Single-residue variants of a minibinder against a YfiR family protein

Target, a YfiR family protein from Roseateles: MTPETARAKYVAAFGSYVEWPANAFADATAPFVIGVMDDEPMLRLLESGFKTGRLQGRPVEVKRIDNILQAAHVHLLYTPEGNTAPLRPLGALPILTIGPGIGFLDRGGIIGLLLRDEQLRFELNTKAAERSGLKVSAKLQQLALRNYEEGH

Starting minibinder: GEEDAEKLIKKMKKEMAKFNNPGDPDRTDENFEKLGMEIRRFGEDNNLSEEEAEKLASALKEVLAKFTGSPRGKIILFYLIEYYEIKAEEAANQ

All structures and binding changes described here were predicted by computation, and none was measured.

1. R72W, in helix 4 of the binder, came out behind the starting design in the prediction. The arginine had hydrogen-bonded to the backbone of target A72 and lain against target A72, H73 and L93. With tryptophan, the binder could not be placed reliably on the target. A rigid, bulky ring was probably a poor substitute for a flexible chain with a polar tip.

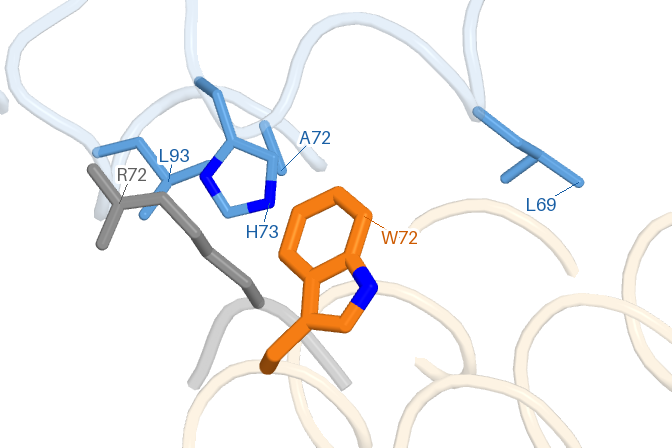
R72W beside target L69, A72, H73 and L93, with the old side chain in gray, the new one in orange and the target's residues in blue. Throughout, dashed lines are the polar contacts of just the one model drawn; a bond that most other predictions lack is treated as absent in the text.

2. R72T was predicted to bind more weakly than the starting design, which remained the running best. The modelled complex was too uncertain for threonine's contacts to be read. Threonine can form hydrogen bonds, but it is much shorter than arginine and may not have reached the backbone of target A72. Its branching close to the main chain also tends to suit helices poorly.

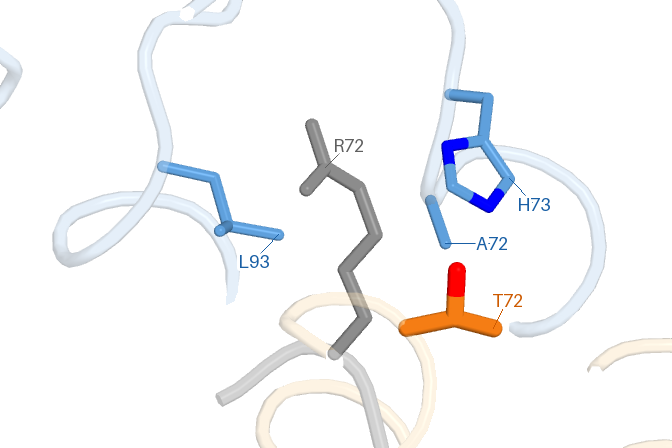
R72T with target A72, H73 and L93.

3. The swap I75A, about a turn further along helix 4, was predicted to be damaging. Isoleucine had rested on target P89, in a helix, and L93, in a loop, whereas the alanine variant found no well-defined binding position. A lone methyl group presumably gave up those contacts without supplying any in their place.

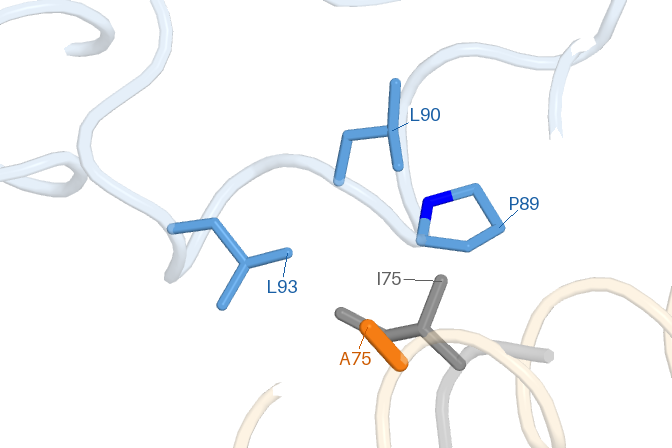
I75A near target P89, L90 and L93.

4. With R72M, the design fell behind the running best in the prediction, and no dependable arrangement of the two chains emerged. Methionine keeps much of arginine's length and flexibility but cannot donate a hydrogen bond from its side chain. Taken with tryptophan and threonine, this suggested that the starting interface relied on both reach and a polar tip to engage the backbone of target A72.

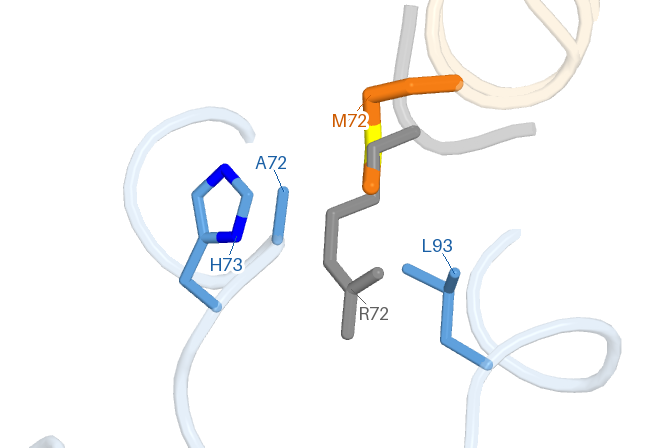
R72M alongside target A72, H73 and L93.

5. E82K, in helix 4, was predicted to be tolerated, with essentially no change in binding. Glutamate had only grazed target P86, and lysine made no lasting contact with the target. Elsewhere, binder R40 gained packing against target N67. The charge reversal probably mattered little because the position was hardly engaged in this binding arrangement. The swap was not kept.

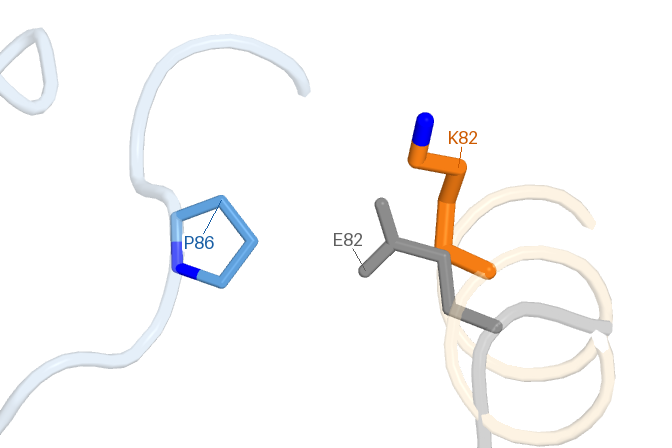
E82K and target P86.

6. Weaker binding was predicted for L80A, also in helix 4. The leucine had met L69, on a target helix, in a nonpolar contact, and with alanine the binder's placement became uncertain. Two leucines in contact shield each other from water, and shortening one probably removed that benefit. The starting design remained the running best.

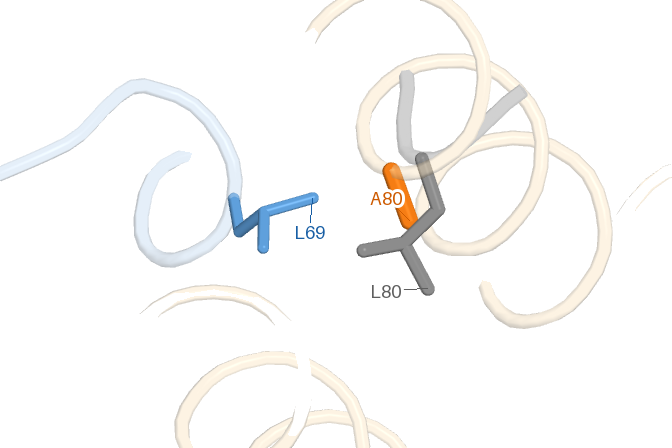
L80A next to target L69.

7. Y79V, in the same helix, came out behind in the prediction. Tyrosine had lain against target I68, L69, P89 and L90 while hydrogen-bonding to the backbone of target P86. The valine variant gave no trustworthy model of the complex. Valine lacks both the broad ring and the hydroxyl, so it was unlikely to span these two stretches of the target as tyrosine had.

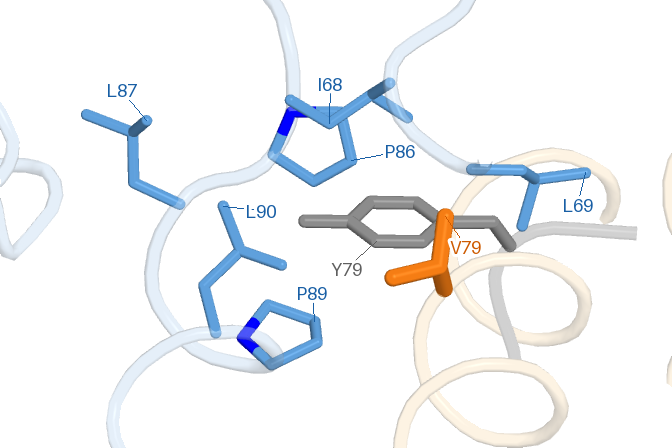
Y79V among target I68, L69, P86, L87, P89 and L90.

8. E33H, in helix 2 of the binder, came out about level with the running best in the prediction. Glutamate had touched target Q70 and H73 and hydrogen-bonded to the latter. Histidine still touched H73 but bonded to the backbone of target L69 instead. Around target N67, binder M37 lost its contact and binder R40 traded a hydrogen bond for packing. The gains and losses appeared to cancel, and E33 was retained.

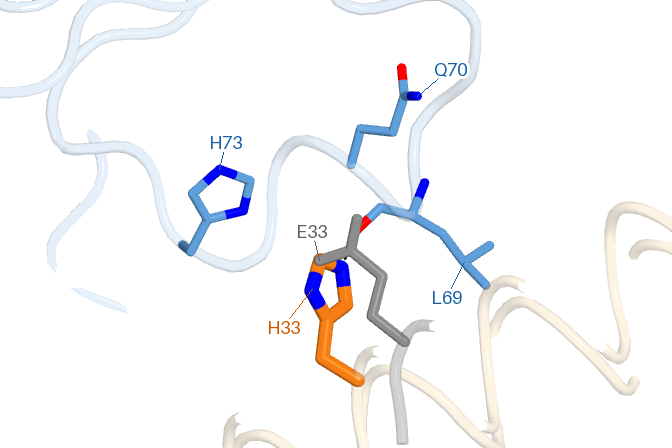
E33H with target L69, Q70 and H73.

9. I75D, in helix 4, was predicted to bind far more tightly and became the running best. Where isoleucine had rested on target P89 and L93, aspartate lay against target A72 and L93 and hydrogen-bonded to target H73. The binder also shifted on the target. Binder E33 gave up its hydrogen bond to H73 for bonds to target N67 and Q70, while binder R40 lost its bond to N67 and moved from target L69 to I68. Since alanine had been unfavorable here, a smaller side chain alone did not account for the gain. More likely, the carboxylate gave H73 a good polar partner and supported a better overall fit.

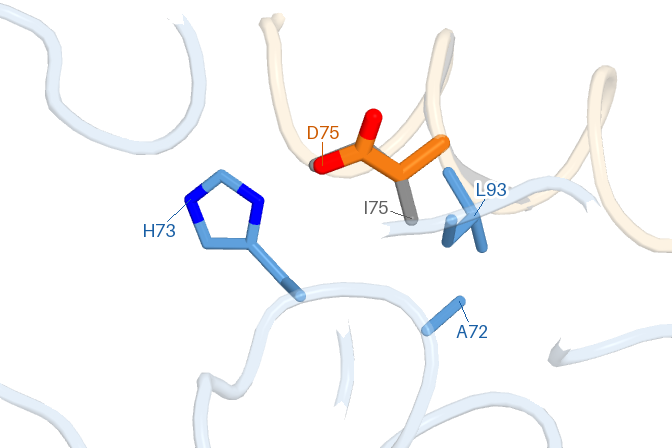
I75D with target A72, H73 and L93, the old binder superimposed on the new pose.

10. E82A, made on the design carrying I75D, was predicted to be damaging and was dropped. In the shifted complex, this helix 4 glutamate had lain against target P89 and A92, but alanine reached only P89. Binder D75 also lost its hydrogen bond to target H73, and both D75 and binder F78 lost contact with target L93. A position that had tolerated lysine before the shift now seemed to help seat the helix.

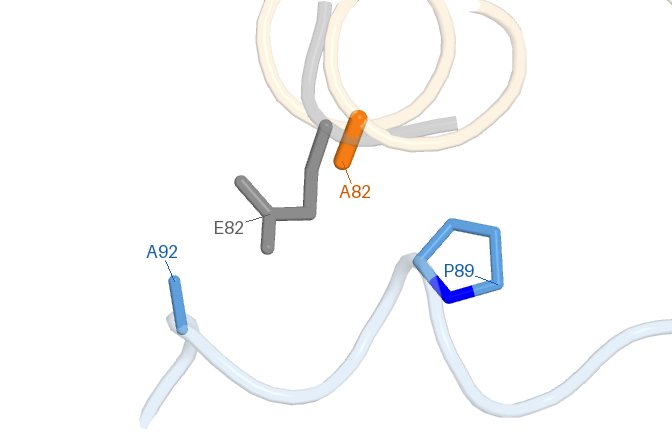
E82A beside target P89 and A92.

11. The prediction put F78K, in helix 4, ahead of the running best, and the swap was carried forward with I75D. Phenylalanine and lysine both leaned on target L93, so the contacts did not explain the gain. Possibly the hydrocarbon part of lysine preserved the packing while its charged end suited the surrounding water better than an aromatic ring did.

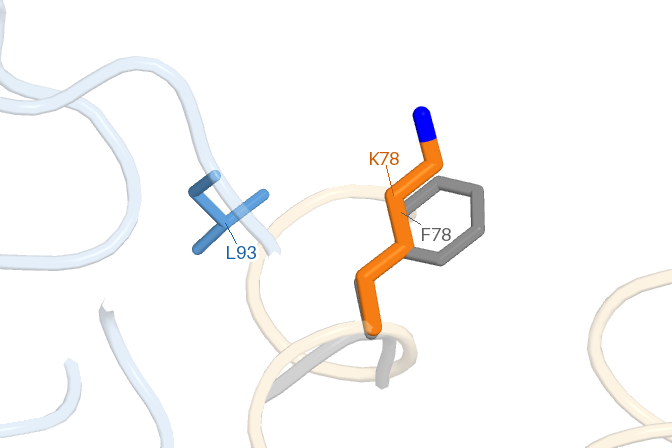
F78K next to target L93.

12. E82D was predicted to bind far more weakly than the running best, I75D+F78K. Aspartate kept the contact with target P89 but not that with A92, and binder I76 came away from target L69. The two acids share a charge and differ by one methylene group, so glutamate's reach appeared to matter in the shifted complex, as alanine had also suggested. The contacts left unclear why the penalty was so large.

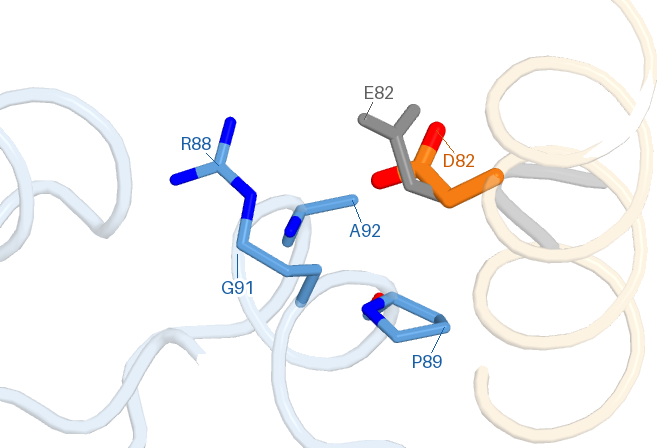
E82D near target R88, P89, G91 and A92.

13. I76L, in helix 4, came out far behind in the prediction and was not kept. Isoleucine had sat against target L69, but with leucine no binding position could be assigned with confidence. These side chains have the same size and similar nonpolar character, differing in where they branch. The result therefore hinted at a need for a particular shape, whether against L69 or within the binder itself.

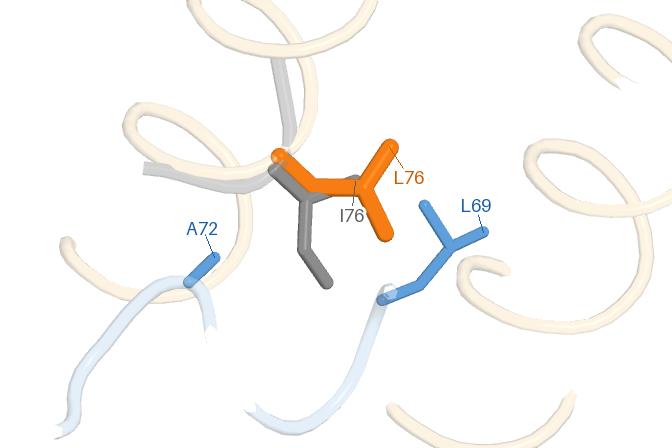
I76L with target L69 and A72.

14. R40L, in helix 2, was predicted to be advantageous and joined I75D+F78K in the running best. Arginine had lain against target I68 and P86, whereas leucine only brushed target I68 and L69, so added packing was not an evident cause. Arginine had already lost its hydrogen bond to target N67 when the binder shifted, and removing its charge from beside a nonpolar patch may have helped.

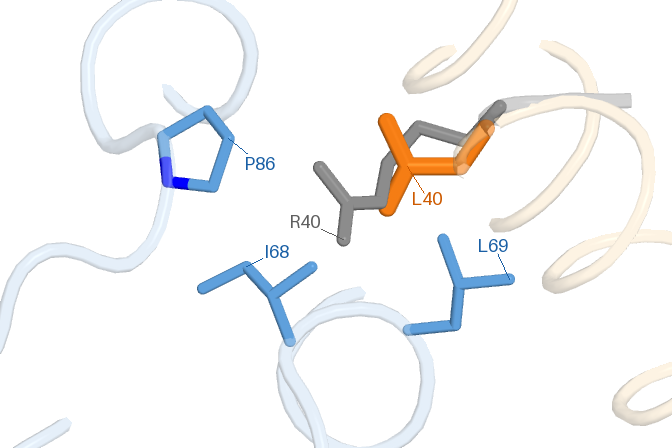
R40L alongside target I68, L69 and P86.

15. P71N, in helix 4, left predicted binding about the same, and the running best was unchanged. Proline and asparagine each made only glancing contact with target H73. That two such different residues fared alike suggested that this position lay at the rim of the interface and contributed little.

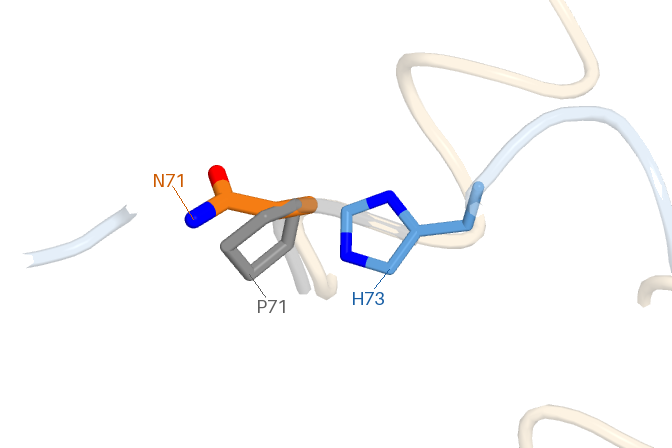
P71N and target H73.

The best design overall was R40L+I75D+F78K, which came out far ahead of the start in the prediction and had a confidently modelled interface.

Its sequence was: GEEDAEKLIKKMKKEMAKFNNPGDPDRTDENFEKLGMEILRFGEDNNLSEEEAEKLASALKEVLAKFTGSPRGKDILKYLIEYYEIKAEEAANQ

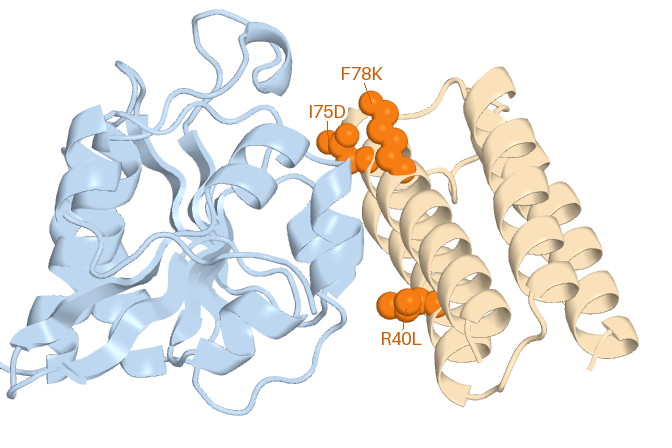
The whole final complex, with the target in pale blue, the binder in pale orange and the side chains changed by R40L+I75D+F78K as orange spheres.

The predictions favored a binder that covered the target's nonpolar I68, L69, P89, L90 and L93 and offered hydrogen-bond partners to the polar residues beside them. Helix 4 of the binder carried most of this interface. It did best with aspartate at 75 to bond to target H73, isoleucine at 76 against target L69, and a full-length glutamate at 82 to reach target P89 and A92. Tyrosine at 79 spanned the nonpolar patch and bonded to the backbone of target P86, and lysine was preferred to phenylalanine at 78, beside target L93. On helix 2, glutamate at 33 bonded to target N67 and Q70, and leucine was preferred to arginine at 40.

Other contacts in the final model were never varied, so their importance remained untested. Binder M37 met target N67 and L69, binder Y83 met target P86 and P89, binder I86 met target R88 and P89, and binder E90 formed a salt bridge with target R88.

In the starting arrangement, the predictions disfavored alanine at binder positions 75 and 80, valine at 79, and tryptophan, threonine or methionine at 72. These swaps were not repeated after the shift, and in the final model binder R72 touched target H73 but lacked its backbone hydrogen bond and lay near the like charge of target K63. In the shifted arrangement, the changes to avoid were a shorter side chain at binder position 82 and leucine at 76, where even conservative swaps were predicted to be highly damaging.